Q: The target is a type II toxin-antitoxin system RelE/ParE family toxin from the Parcubacteria group.

Target sequence: MNIIRTDDFESSFLKLPLEIQRLYSTQAKRFRENWRDPRLHIKKVRGLAHVFSFRITRRYRVLFYFQNAETAIFFDVDHRKDVYE

Starting antibody Fv: VH: EVQLVESGGALVQPGRSLRLSCAASGFNFSTVAMHWVRQAPGKGLEWVSGISLNGSPLGYADSVKGRFTISRDNAKNSLYLQVNSLRAEDTALYYCVKDPFYYDRKRGELIVSEYWGQGTLVTVSS VL: DIVMTQFPLSLPVTPGEPASISCRSSQSVLASNGINYLDWYLQKPGQSPQLLIYLASNRLSGVPDRFSGSGSGTDFTLKISRVEAEDVGVYYCMQHYSGHTFGQGTRLEIK

A: All structures and outcomes here are computed, and none has been tested experimentally.

Q: With each chain numbered sequentially, H: and L: marking the antibody's heavy and light chains and target residues unprefixed, the first trial is Y to W at position H:103. This CDR-H3 tyrosine rests against F75. Would that raise or lower predicted binding?

A: Raise it, most likely. Tryptophan keeps F75 and reaches L48, so its larger ring probably covers more hydrophobic surface. H:R105 also switches its salt bridge from D76 to D8. This design becomes the reference, the running best on which edits are made.

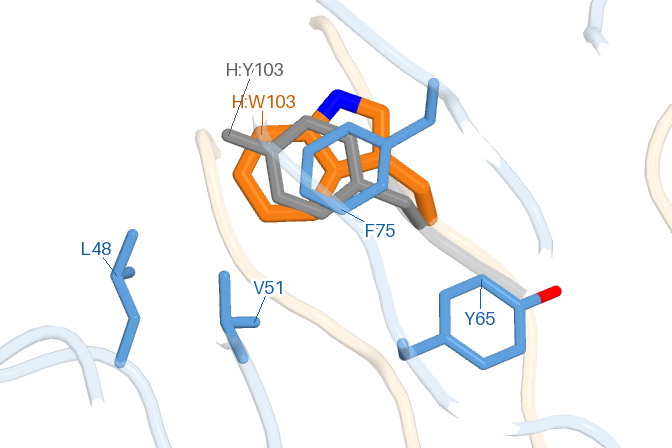
Y to W at H:103, with the old side chain gray, the new one orange and target residues L48, V51, Y65 and F75 blue. Only one of the repeated predictions is pictured each time, with dashes for its possible hydrogen bonds; a bond that most other predictions lack is treated as absent in the text.

Q: Next come S to H at H:30, A to Q at H:33, I to V at L:35 and Y to R at L:37. The first three graze D7, Q67 and F66, respectively; the tyrosine contacts A69 and hydrogen-bonds to N68's backbone. Is modelled binding damaged?

A: It is; predicted binding suffers. H:H30 and L:R37 form hydrogen bonds, but L:R37 loses A69 and L:V35 loses contact. Poorer light-chain packing may outweigh the gains.

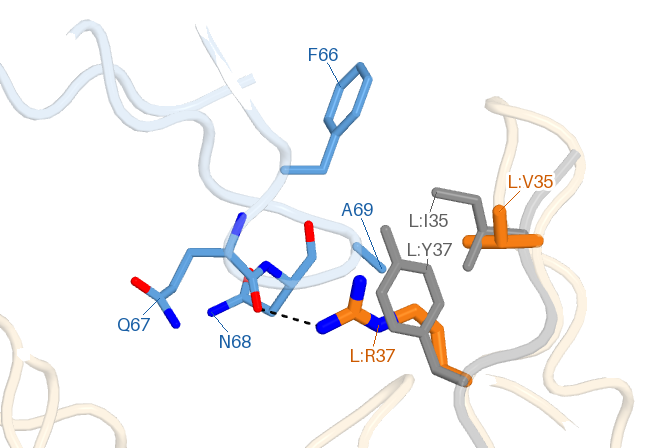
Y to R at L:37 and I to V at L:35, beside F66, Q67, N68 and A69.

Q: Is S to L at position H:52 worth pursuing? This CDR-H2 serine hydrogen-bonds to Q67.

A: Yes, it is predicted to bind better and becomes the reference. Leucine lies against I4 and Q67, while H:D99 takes over hydrogen bonding to Q67. The design seems to gain nonpolar contact while keeping that glutamine satisfied.

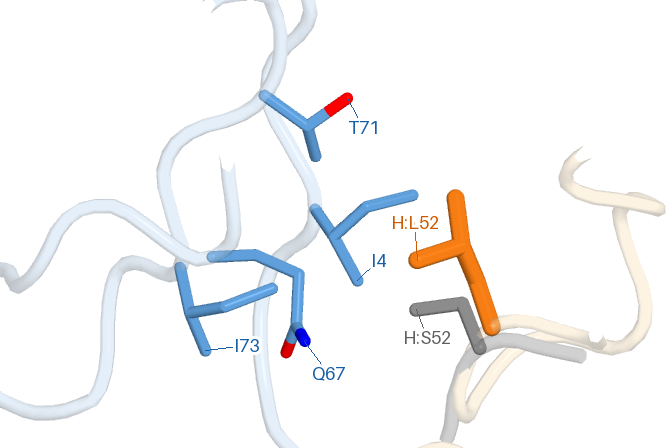
S to L at H:52, beside I4, Q67, T71 and I73.

Q: Does Y to F at position L:37, in CDR-L1 against N68 and A69, help or hurt?

A: Neither; it is neutral in the predictions and is not kept. The hydrogen bond to N68 goes, but the ring retains both neighbors, suggesting the hydroxyl is dispensable.

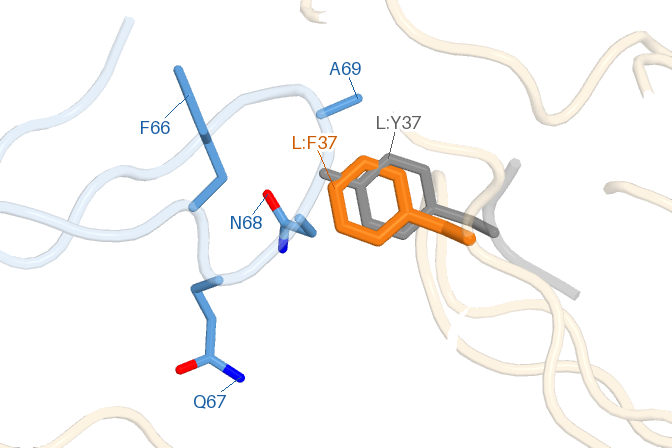
Y to F at L:37, beside F66, Q67, N68 and A69.

Q: What about that edit together with R to K at H:105 and N to S at L:33? The arginine pairs with D8, and the asparagine touches W35 and F66.

A: Predicted binding rises, and all three enter the reference. H:K105 touches D8 without a salt bridge, L:S33 keeps both partners, and L:F37 meets Q67 and N68. Neighboring residues add packing, but no single edit can be credited.

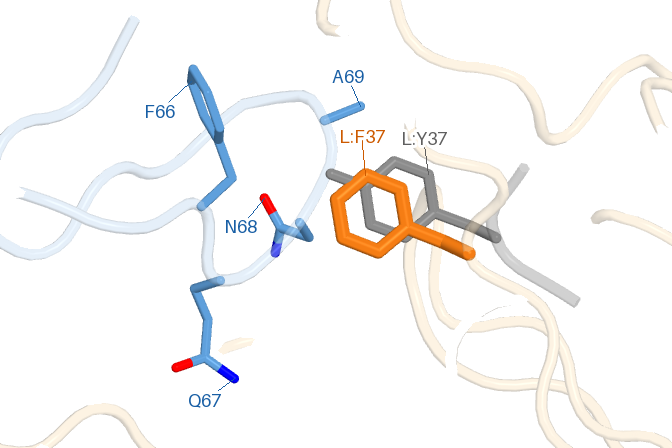
Y to F at L:37, with F66, Q67, N68 and A69.

Q: Consider S to L at L:33, F to S at L:37, N to L at L:58 and H to Y at L:96. The first two hold the contacts just described; L:N58 skims H50, and L:H96 skims Q67 and N68. Is binding expected to suffer?

A: It is, and severely. L:L33 adds I42 and F52, but L:S37 loses contact and L:S32 loses its hydrogen bond to W35. Removing the ring or crowding the loop could be responsible.

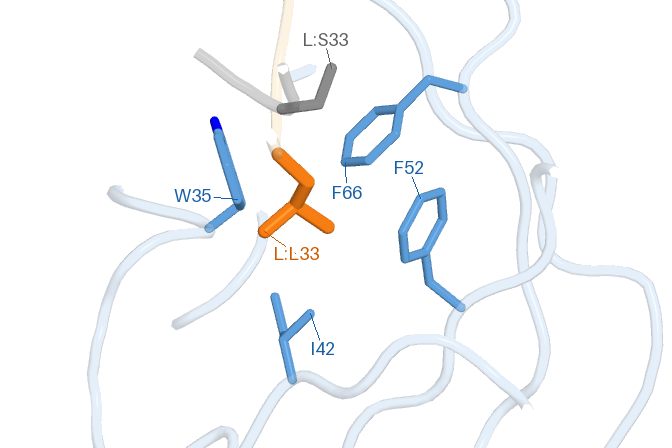
S to L at L:33, beside W35, I42, F52 and F66.

Q: Is V to L at position L:29, which has no steady target contact, worth pursuing?

A: Not for binding, which is predicted to be unchanged. Leucine doesn't engage the target either, so the reference stays.

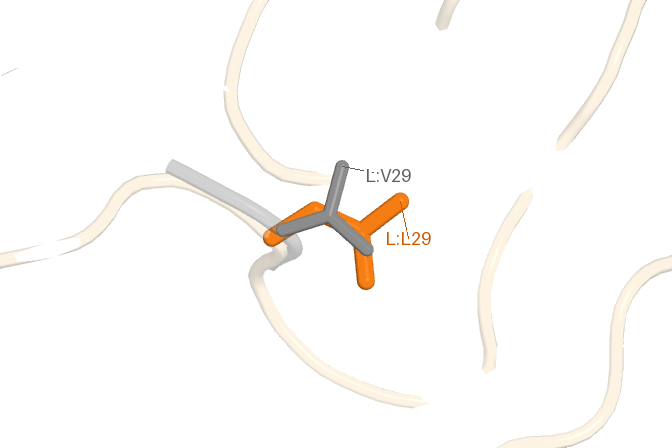
V to L at L:29, with no target residue close enough to draw.

Q: Take K to R at H:105, E to T at H:109, E to N at H:114 and N to D at L:58. Here H:K105 touches D8, H:E109 brushes L48, H:E114 has no partner and L:N58 brushes H50. Improvement or liability?

A: Neither, as modelled, so none is kept. H:R105 forms a salt bridge with D8 and L:D58 hydrogen-bonds to H50. Such polar bonds may barely repay the cost of displacing water.

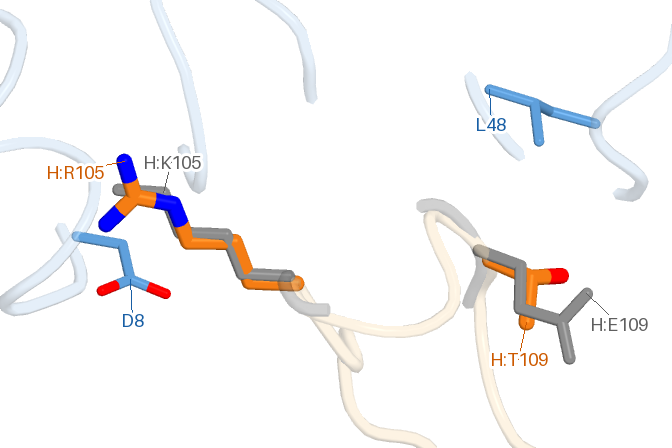
K to R at H:105 and E to T at H:109, with D8 and L48.

Q: Would L to I at H:58, G to R at H:108 and E to T at H:109 be expected to raise or lower binding? The first grazes N68, the others L48.

A: They would likely leave it unchanged. All three remain marginal contacts, which probably explains the tolerance. The reference stands.

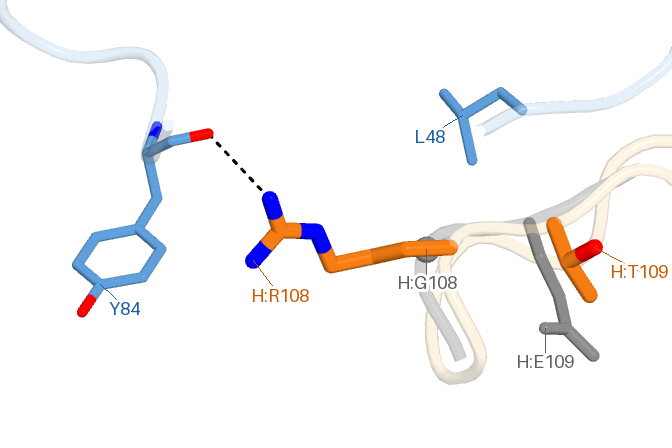
G to R at H:108 and E to T at H:109, near L48 and Y84.

Q: Now D to Y at H:99, E to G at H:109, S to G at L:32 and F to G at L:37. H:D99 hydrogen-bonds to Q67 and L:S32 to W35; H:E109 skims L48, and L:F37 lies against Q67 and N68. Do these damage computed binding?

A: They do; predicted binding falls sharply. H:Y99 bonds to Q67's backbone, but the light-chain glycines give up the W35 bond and the ring's packing. L:Y97 also loses its backbone bond to A69. Together, these losses plausibly loosen the light chain's grip.

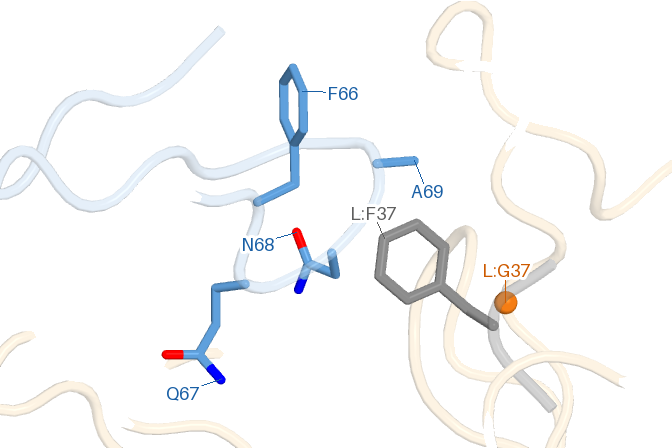
F to G at L:37, beside F66, Q67, N68 and A69.

Q: Is R to K at position H:107, a CDR-H3 residue without a steady partner, worth pursuing?

A: Not for predicted binding, which is unchanged, as is the reference. Lysine keeps the charge and likewise finds no partner.

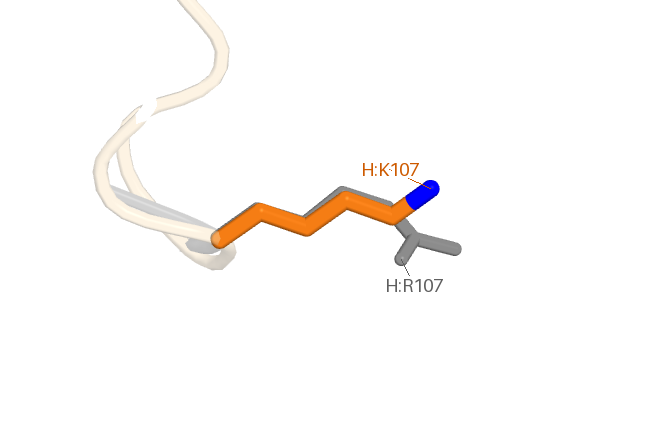
R to K at H:107, with no target residue close enough to draw.

Q: How about F to V at H:101, L to I at H:110, S to L at L:32 and N to L at L:58? H:F101 packs against Y65 and bonds to it through the backbone. H:L110 touches H50, V51 and Y65, L:S32 bonds to W35, and L:N58 grazes H50.

A: The set is a predicted liability. Both hydrogen bonds disappear, L:L32 turns to R36, and H:I110 trades H50 for F75. The new hydrophobic contacts apparently fail to compensate.

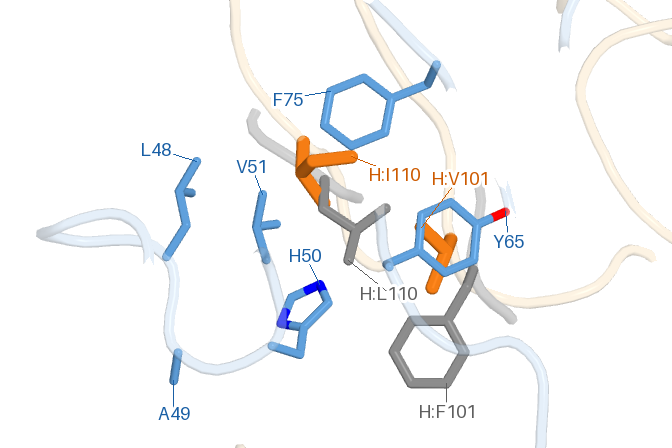
L to I at H:110 and F to V at H:101, beside H50, V51, Y65 and F75.

Q: Would F to L at position L:37, against Q67 and N68, raise or lower predicted binding?

A: Lower it greatly, the predictions say. Leucine touches N68 and A69, but L:I35 loses F66 and L:Y97 loses its backbone bond to A69. This lone edit suggests that hydrophobicity is insufficient and a flat ring supports the surrounding contacts.

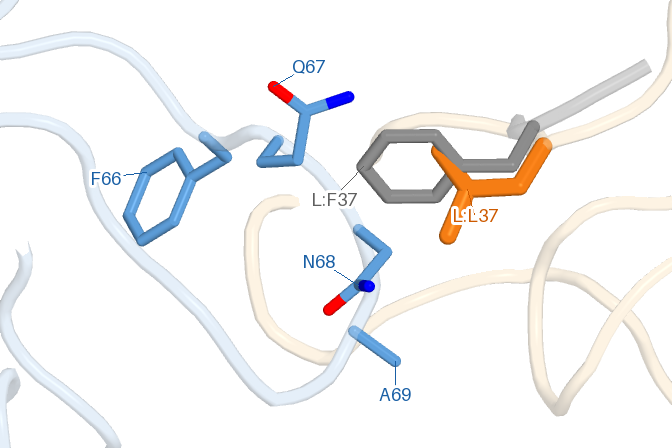
F to L at L:37, beside F66, Q67, N68 and A69.

Q: Assess K to Y at H:105, S to T at L:33, F to T at L:37 and Y to S at L:97. The old residues contact, in order, D8; W35 and F66; Q67 and N68; and A69.

A: Predicted binding suffers badly. No reliable bound arrangement emerges, so contacts cannot explain it, though losing the L:37 ring fits the earlier pattern.

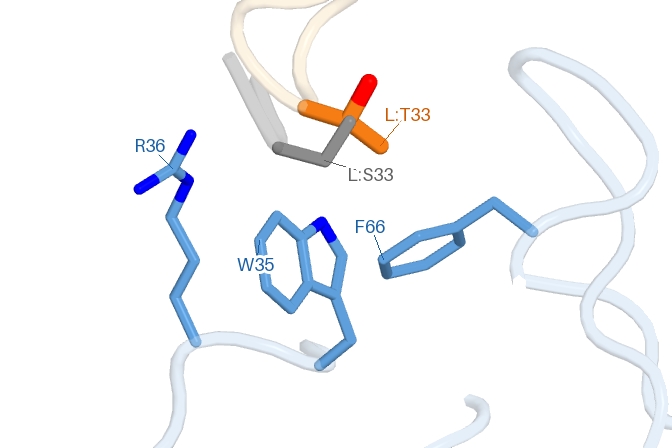
S to T at L:33, with W35, R36 and F66.

Q: Are S to R at H:30, A to N at H:33, L to D at H:58 and F to W at H:101 worth pursuing? The serine bonds to D7, the next two graze Q67 and N68, and the phenylalanine engages Y65.

A: Not for predicted binding, which holds level, so the reference stays. H:R30 forms a salt bridge with D7, H:N33 bonds to Q67 and H:W101 adds H50. However, H:L52 and H:L53 lose some packing, perhaps cancelling the gains.

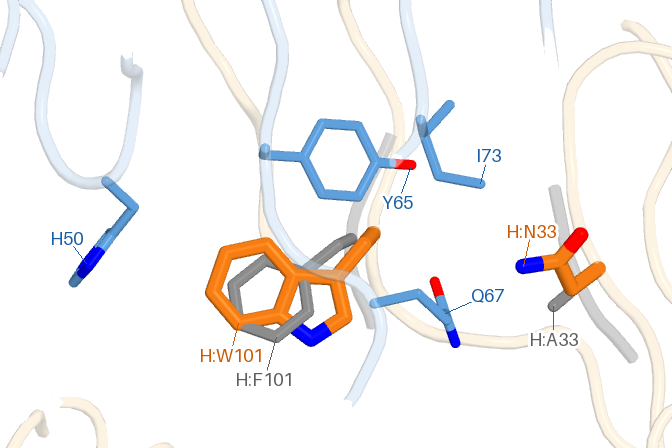
F to W at H:101 and A to N at H:33, beside H50, Y65, Q67 and I73.

Q: Do N to W at H:54, F to V at H:101, S to F at L:32 and Y to M at L:97 help or hurt? The old residues meet I4, Y65, W35 and A69, respectively.

A: They are a large predicted liability. H:W54 leaves I4 for R5 and D7, and the hydrogen bonds to Y65 and W35 vanish, although L:M97 holds A69. Those lost bonds may contribute, as in the earlier trial editing both H:101 and L:32.

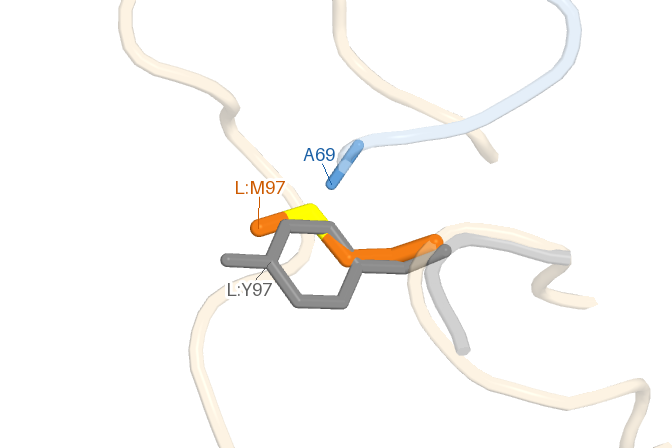
Y to M at L:97, beside A69.

Q: Would K to R alone at position H:105, against D8, be expected to raise or lower binding?

A: Neither, most likely. Arginine restores the salt bridge, which evidently adds little, and lysine stays.

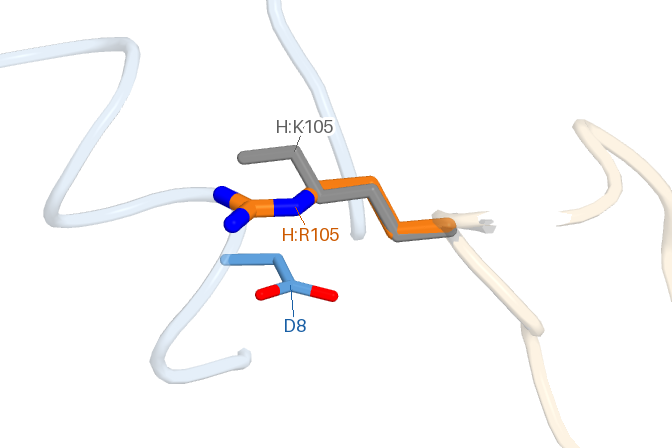
K to R at H:105, beside D8.

Q: Consider Y to E at H:102, E to T at H:109, I to A at H:111 and H to T at L:96. H:I111 has no steady partner; the others only brush Y65, L48, and Q67 and N68, respectively. Is modelled binding damaged?

A: It isn't; predicted binding improves, and all four are kept. None gains a contact, and H:W103 even loses L48, so the contacts don't explain the improvement.

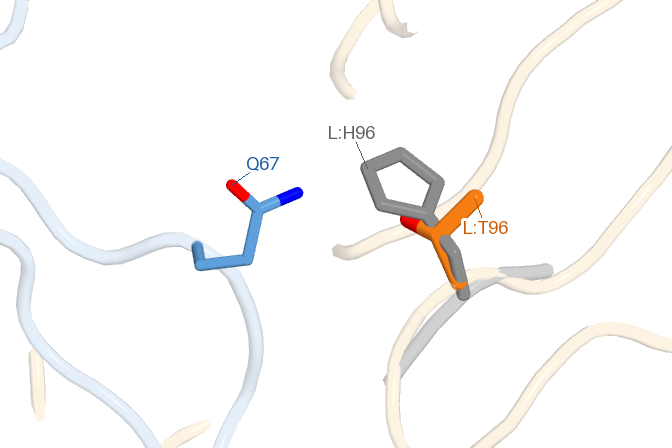
H to T at L:96, near Q67.

Q: Which design is best overall?

A: This last one, which has a confidently modelled interface and is predicted to bind far better than the start. It carries H:L52, H:E102, H:W103, H:K105, H:T109, H:A111, L:S33, L:F37 and L:T96.

Final sequence: VH: EVQLVESGGALVQPGRSLRLSCAASGFNFSTVAMHWVRQAPGKGLEWVSGILLNGSPLGYADSVKGRFTISRDNAKNSLYLQVNSLRAEDTALYYCVKDPFEWDKKRGTLAVSEYWGQGTLVTVSS VL: DIVMTQFPLSLPVTPGEPASISCRSSQSVLASSGINFLDWYLQKPGQSPQLLIYLASNRLSGVPDRFSGSGSGTDFTLKISRVEAEDVGVYYCMQTYSGHTFGQGTRLEIK

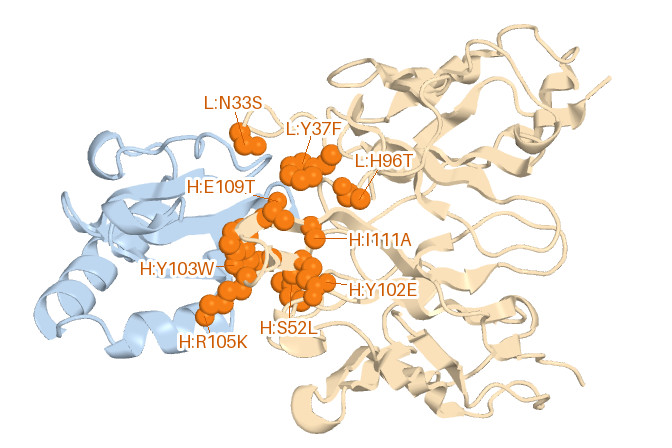
The final complex, with the target pale blue, the binder pale orange and side chains that differ from the start as orange spheres.

Q: What does this target want from a binder?

A: The predictions favor hydrophobic cover over its strands: leucines at H:52 and H:53 around I4, tryptophan at H:103 against F75, and an aromatic ring at H:101 with leucine at H:110 against Y65. They also favor an aromatic ring at L:37 beside N68, with L:I35 against F52 and F66. The best design keeps hydrogen bonds from H:D99 to Q67, L:S32 to W35 and L:Y97's backbone to A69.

Extra salt bridges to D7 or D8 bring no predicted gain. Above all, avoid removing the ring at L:37. Replacing L:S32 or shrinking H:F101 also looks risky, though those edits appear only in combinations.